User: What is the target, and where is its site?

Expert: It is a putative anti-sigma factor antagonist family protein from Magnetofaba australis, or possibly one domain of it. The site is largely helical and mixes hydrophobic and charged side chains.

User: Here is the target: MFHEGVPMSGRTDEQDLLCRHMEMDGGRRLHIEASVTFGMLKTLTDFLEAQMEQKKRYEQVTVDLAGAPYLNSFFFGVLLLLREVSAAPVKLMDPNPTTLESLKKAKLDKLFEIGFQS

And the starting 75-residue minibinder: QRLRRIRRILFLRRIAEEFADFLQELAAGGDASADYVARQLDNFEDSAEEVFELWLRDLDEDEDEDRRRRRRRRR

Predicted complex (target, then binder):
């Protein structure tokens, strides 16, 4: 029963961390999958705090919004703070129409690159 | 743990400051009305309060888990 201890992570929050952000290309790129779960917001915030404390800079940060049916103003604050760890403009992928409208009303579409899969 | 609570509060303040600075610049540039800024600040406050409450509940659950472990070891 090798997995009854430390290697077995059955908690949803721990798996959310492993699935919600990834360093790619040798740590030069950060990919984030946004969701509406509280676990994701808490985990992402903890991760971002640690990266900023280490003064980490990624060449590019991408946030996949396909799994997020809406965003609140708190998450907009998190998005603004993500710019501090990214040398290139943060790229927001696949916002739904409601989210896209919110981004445009806040003029955030001028601070972020917005992309879509076809 | 008390150190985790303090770190969370400080980081929430950092997020709030970033958003408030953004709104201030947007308003100063003429890109946002006072009414829009007020609504965004209200929405942010409501959202931050909800996130903060969930974080406190999360910390209370961790504290209760630690107490149960300590009680089991003492007995």
């Amino acid at each position: 029963m090798f997995h009854e201890g430390v290697p077995m992570s059955g908690r949803t929050d721990e798996q959310d961390l492993l699935c919600r952000h990834m360093e790619m290309d040798g740590g030069r790129r950060l990919h984030i999958e946004a969701s509406v779960t509280f676990g994701m917001l808490k985990t992402l915030t903890d991760f971002l705090e640690a990266q900023m404390e280490q003064k980490k800079r990624y060449e590019q940060v991408t946030v996949d919004l396909a799994g997020a049916p809406y965003l609140n103003s708190f998450f907009f604050g998190v998005l603004l703070l993500l710019r501090e760890v990214s040398a290139a403009p943060v790229k927001l992928m696949d916002p739904n129409p409601t989210t896209l409208e919110s981004l445009k009303k806040a003029k955030l579409d001028k601070l972020f690159e917005i992309g879509f899969q076809s | 743990q008390r150190l985790r609570r303090i770190r969370r509060i400080l980081f929430l303040r950092r997020i709030a400051e970033e958003f408030a600075d953004f709104l201030q610049e947007l308003a100063a540039g003429g890109d946002a009305s006072a009414d829009y800024v007020a609504r965004q600040l209200d929405n942010f406050e409501d959202s931050a309060e909800e996130v903060f409450e969930l974080w406190l509940r999360d910390l209370d659950e961790d504290e209760d888990e630690d107490r149960r472990r300590r009680r089991r070891r003492r007995r």

Expert: All structures and binding effects here are computed, not measured. Each design is compared with the working design, the best so far. Edited residues are the binder's, and their contact partners are the target's.

User: Which way does affinity move with Leu10Arg/Phe22Tyr/Asp58Ser?

Expert: Upward, in the prediction, so this becomes the working design. A confident pose appears where the start has none. In the first helix, Arg10 forms a salt bridge with Glu49, while Tyr22 rests against Leu80, Lys107, Leu108 and Leu111 and hydrogen-bonds to the backbone of Ala106 and Lys107. Ser58, in the second helix, grazes Lys42. No edit can be credited alone.

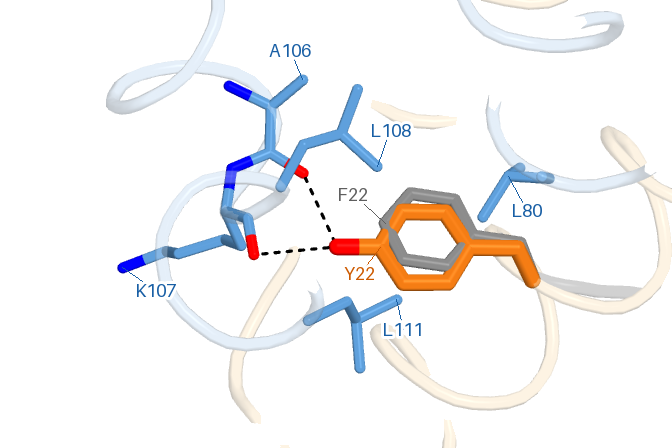
Phe22Tyr near target Leu80, Ala106, Lys107, Leu108 and Leu111, with the old side chain gray, the new orange and target residues blue. Each close-up shows one of several predicted models, with close polar atoms joined by dashes; the description keeps to bonds found in a majority of the models.

User: What is the impact of Leu12Glu?

Expert: Predicted binding strength decreases. Leu12 lies against Phe74, and with glutamate no reliable pose emerges. A charge probably suits that aromatic surface poorly.

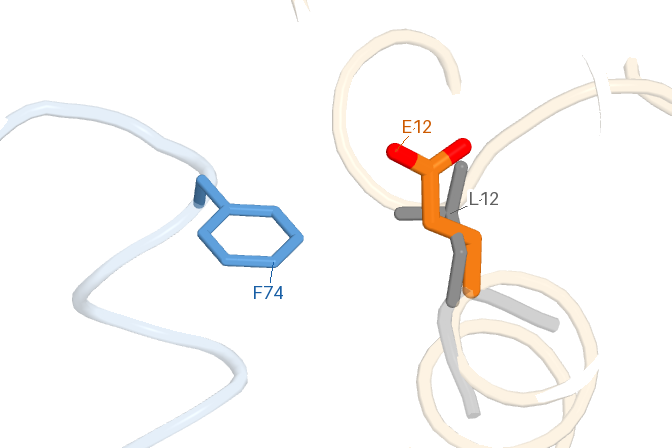
Leu12Glu beside target Phe74.

User: Is Phe11Tyr affinity-enhancing, affinity-reducing or neutral?

Expert: Affinity-reducing, as modelled. Phe11 nestles among Thr45, Leu48, Glu49 and Leu81, whereas tyrosine leaves the pose uncertain. Its hydroxyl may lack room or a partner.

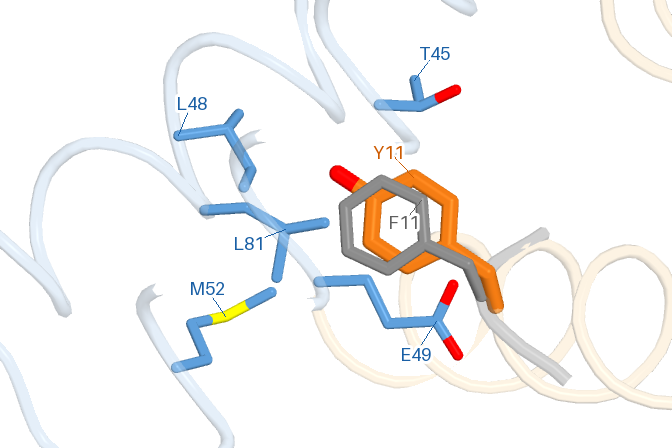
Phe11Tyr among target Thr45, Leu48, Glu49, Met52 and Leu81.

User: Characterise the effect of Tyr36His.

Expert: Neutral: predicted binding is about the same, and Tyr36 stays. Either residue at this second-helix position hydrogen-bonds to the backbone of Lys105, which may explain the tolerance, although binder Phe11 loses touch with target Leu48.

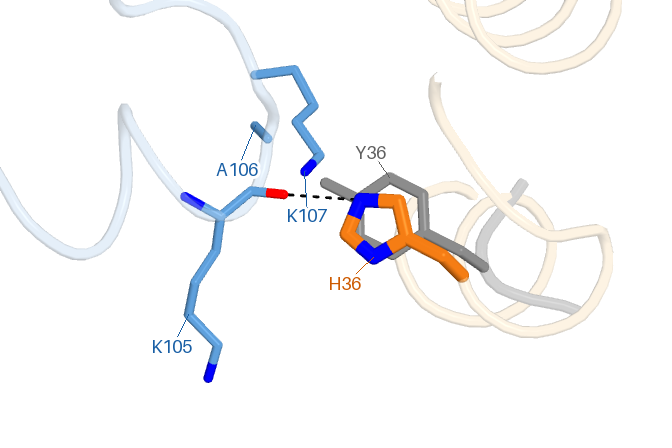
Tyr36His near target Lys105, Ala106 and Lys107.

User: Should Arg7Asn/Arg10Leu/Ser47Phe go into affinity maturation?

Expert: No; it seems to undermine predicted binding severely, leaving no dependable pose. Arg7 only brushes Glu49, but Arg10 bridges to it, and Ser47 sits against Asn72 and Phe74. Lost charge pairing or crowding by phenylalanine could be responsible.

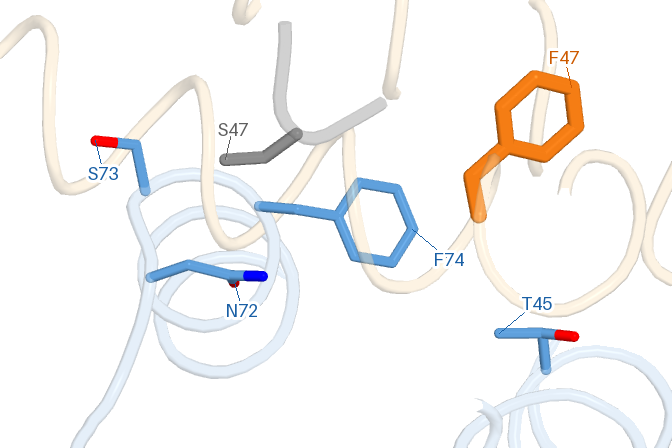
Ser47Phe, laid onto the earlier pose, near target Thr45, Asn72, Ser73 and Phe74.

User: With Phe19Met/Ala48Gly/Asp62Glu, should we expect improvement?

Expert: No, expect a decline. Phe19 covers Ser73, Phe76 and Gly77, Ala48 skims Phe74, and Asp62 pairs with Lys42; the variant has no settled pose. Losing a flat ring or loosening the helix with glycine might contribute.

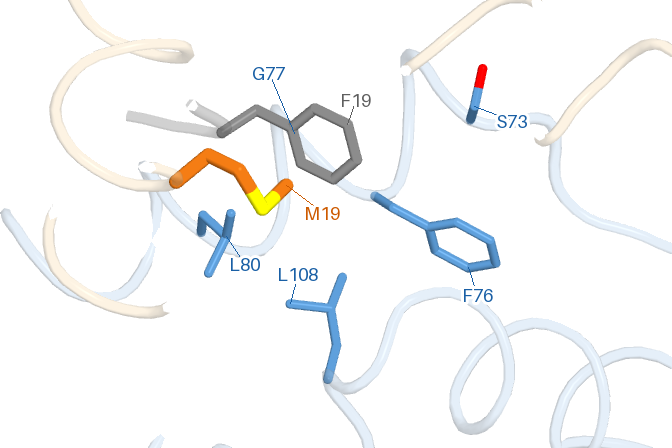
Phe19Met near target Ser73, Phe76, Gly77, Leu80 and Leu108.

User: Where does Ile15Tyr take affinity?

Expert: Sharply downward, by prediction. Ile15 fits against Phe74, Gly77 and Val78, while tyrosine cannot be placed with confidence. The ring is probably too large for this spot.

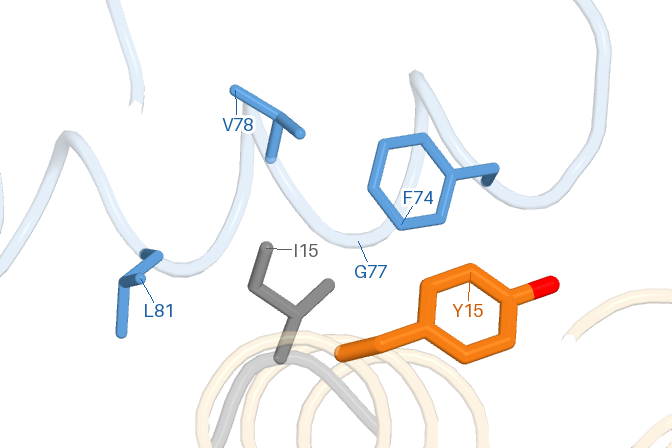
Ile15Tyr, laid onto the earlier pose, near target Phe74, Gly77, Val78 and Leu81.

User: How does Arg10Met/Phe11Tyr/Tyr22Phe affect binding strength?

Expert: Computed strength decreases, and the pose becomes uncertain. The edits remove Arg10's charge and Tyr22's hydrogen-bonding hydroxyl. However, Phe11Tyr is unfavourable alone, so the cost of the others is unclear.

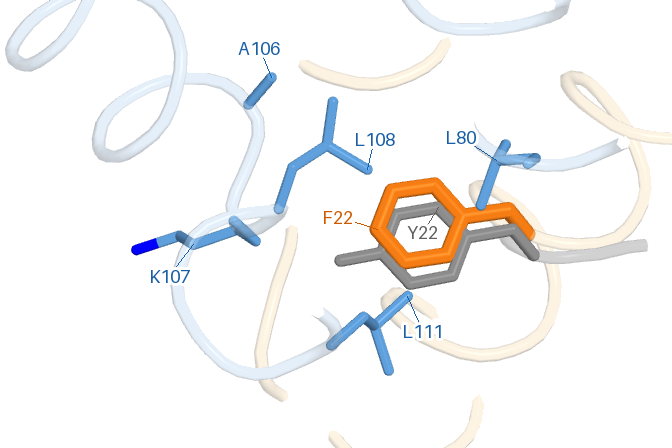
Tyr22Phe near target Leu80, Ala106, Lys107, Leu108 and Leu111.

User: How would you classify Arg14Leu?

Expert: Neutral in the model, and Arg14 stays. Leucine keeps arginine's packing against Met52 and Leu81 but loses its salt bridge with Glu84, suggesting that bridge is dispensable.

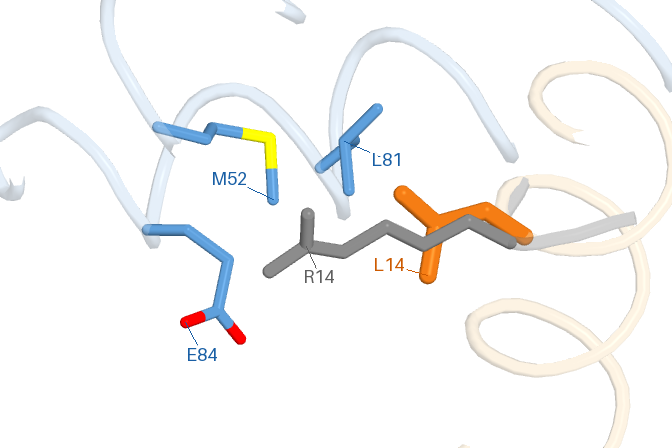
Arg14Leu near target Met52, Leu81 and Glu84.

User: What is the effect of Ser47Ala?

Expert: Strongly favourable: predicted binding improves greatly, making this the working design. Serine touches Asn72 and Phe74, alanine only Phe74. Binder Arg8 gains a salt bridge with target Glu49, Ile15 reaches target Leu81 and Leu26 reaches target Ala106, while Tyr36 loses its hydrogen bond. A small, nonpolar, helix-favouring residue plausibly seats the binder better.

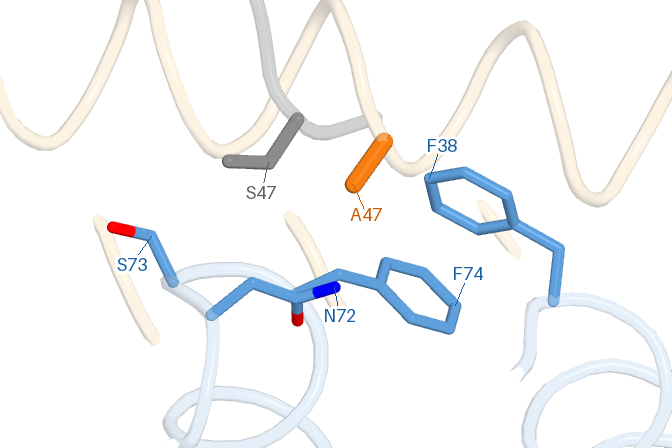
Ser47Ala near target Phe38, Asn72, Ser73 and Phe74.

User: Does Ala28Ser/Ala32Val/Asn43Glu belong in a maturation round?

Expert: No; modelled binding falls steeply. Positions 28 and 32, in the first helix and the loop, make no lasting contact before or after. Position 43 trades packing on Ser73 for a hydrogen bond to it. Other contacts shift, and binder Arg8 loses its bridge to target Glu49, but no single edit can be blamed.

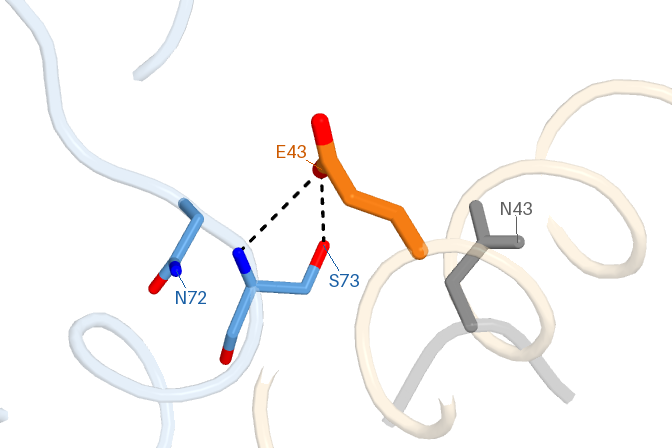
Asn43Glu near target Asn72 and Ser73.

User: Would Glu50Arg improve the binder?

Expert: No, expect a large decline. Glu50 leans on Phe38, while arginine finds no stable partner. Binder Arg8 also leaves target Glu49 and approaches the like charge of target Lys42, suggesting a less favourable seating.

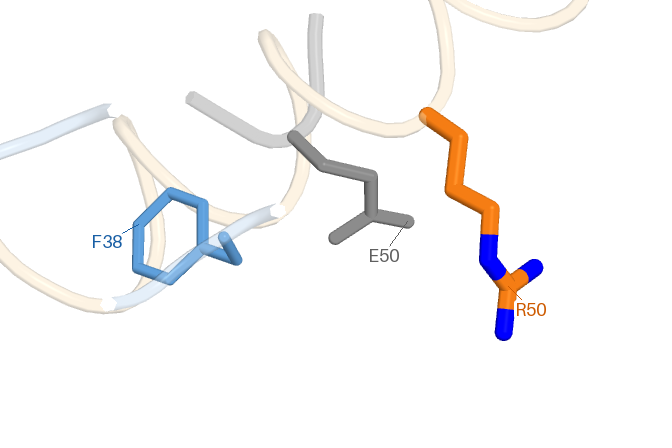
Glu50Arg beside target Phe38.

User: Which direction does affinity take with Arg8Ser?

Expert: Far downward, as computed. Arg8 forms salt bridges with Asp46 and Glu49, whereas serine holds no contact. It is presumably too short, and lacks the charge, for this acidic patch.

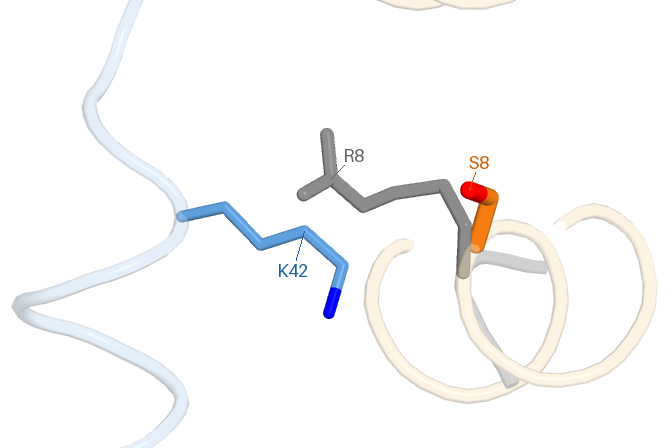
Arg8Ser, with the old binder laid onto the new pose, near target Lys42.

User: Identify the impact of Ile15Ala/Glu50Arg/Phe52Arg.

Expert: Predicted strength decreases greatly, with no trustworthy pose. Alanine shortens Ile15, which meets Phe74, Gly77 and Leu81, while Phe52 has no persistent target contact. Glu50Arg alone is very damaging, so the others cannot be judged.

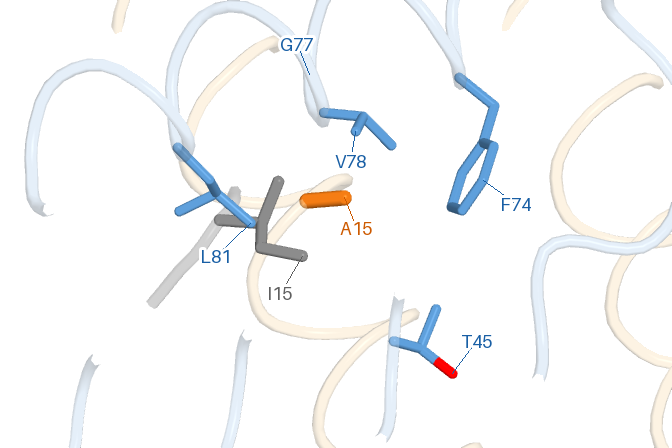
Ile15Ala near target Thr45, Phe74, Gly77, Val78 and Leu81.

User: Which class does Phe11Ile/Glu18Ile/Gln40Asp fall into?

Expert: Strongly affinity-reducing, by prediction, and the pose is unresolved. Glu18 touches Leu80 near the like-charged Glu84, so isoleucine might relieve repulsion. But the edits also replace Phe11's broadly packed ring and Gln40, which hydrogen-bonds to Ser73. Their shares are unknown.

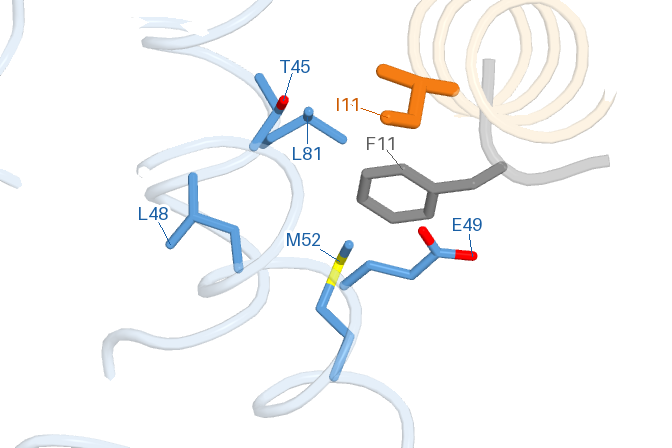
Phe11Ile among target Thr45, Leu48, Glu49, Met52 and Leu81.

User: Characterise Arg13Gly.

Expert: Very unfavourable: modelled binding suffers badly. Neither residue holds a target contact, and mixed shifts elsewhere do not clearly explain the result. Glycine may destabilise the first helix.

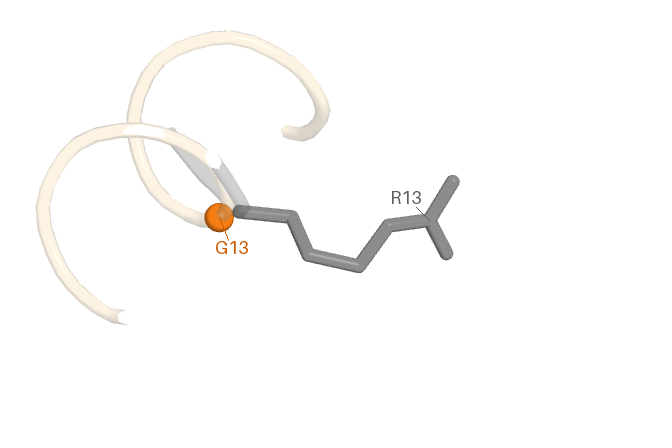
Arg13Gly, with no target residue close enough to draw.

User: Should Glu50Thr be carried forward?

Expert: No; it seems to weaken predicted binding greatly. Like arginine, threonine loses the Phe38 contact, and binder Arg8 again swaps target Glu49 for proximity to target Lys42. Glutamate may help hold the binder's orientation.

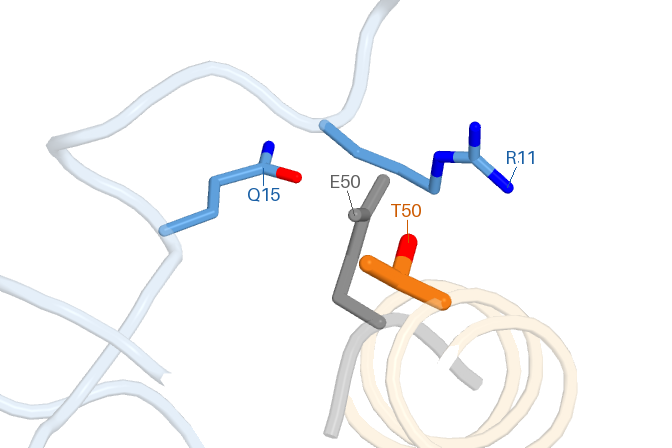
Glu50Thr, with the old binder laid onto the new pose, near target Arg11 and Gln15.

User: Which design is best overall?

Expert: The one carrying Leu10Arg/Phe22Tyr/Ser47Ala/Asp58Ser, with a confident interface and far better predicted binding than the start.

Its sequence: QRLRRIRRIRFLRRIAEEFADYLQELAAGGDASADYVARQLDNFEDAAEEVFELWLRSLDEDEDEDRRRRRRRRR

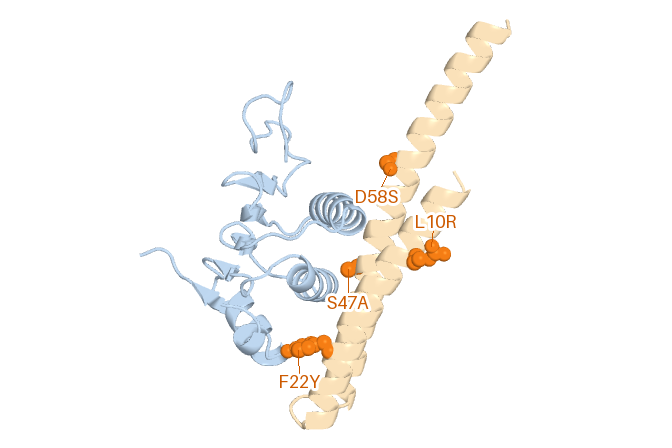
The final complex, target pale blue and binder pale orange, with side chains that differ from the start as orange spheres.

User: What does this target want from a binder?

Expert: The predictions favour hydrophobic side chains around target Phe74, Gly77 and Leu81: binder Phe11, Leu12, Ile15 and a small Ala47. They also favour binder Arg8 facing target Asp46 and Glu49, and binder Glu50 against target Phe38. Binder Phe19 and Tyr22 extend the packing, with Tyr22 hydrogen-bonding to the target backbone, though neither is tested alone. Binder positions 14 and 36 tolerate the substitutions tried.

On the binder, the predictions argue against tyrosine at 11 or 15, glutamate at 12, serine at 8, arginine or threonine at 50, and glycine at 13, even though that position makes no steady target contact.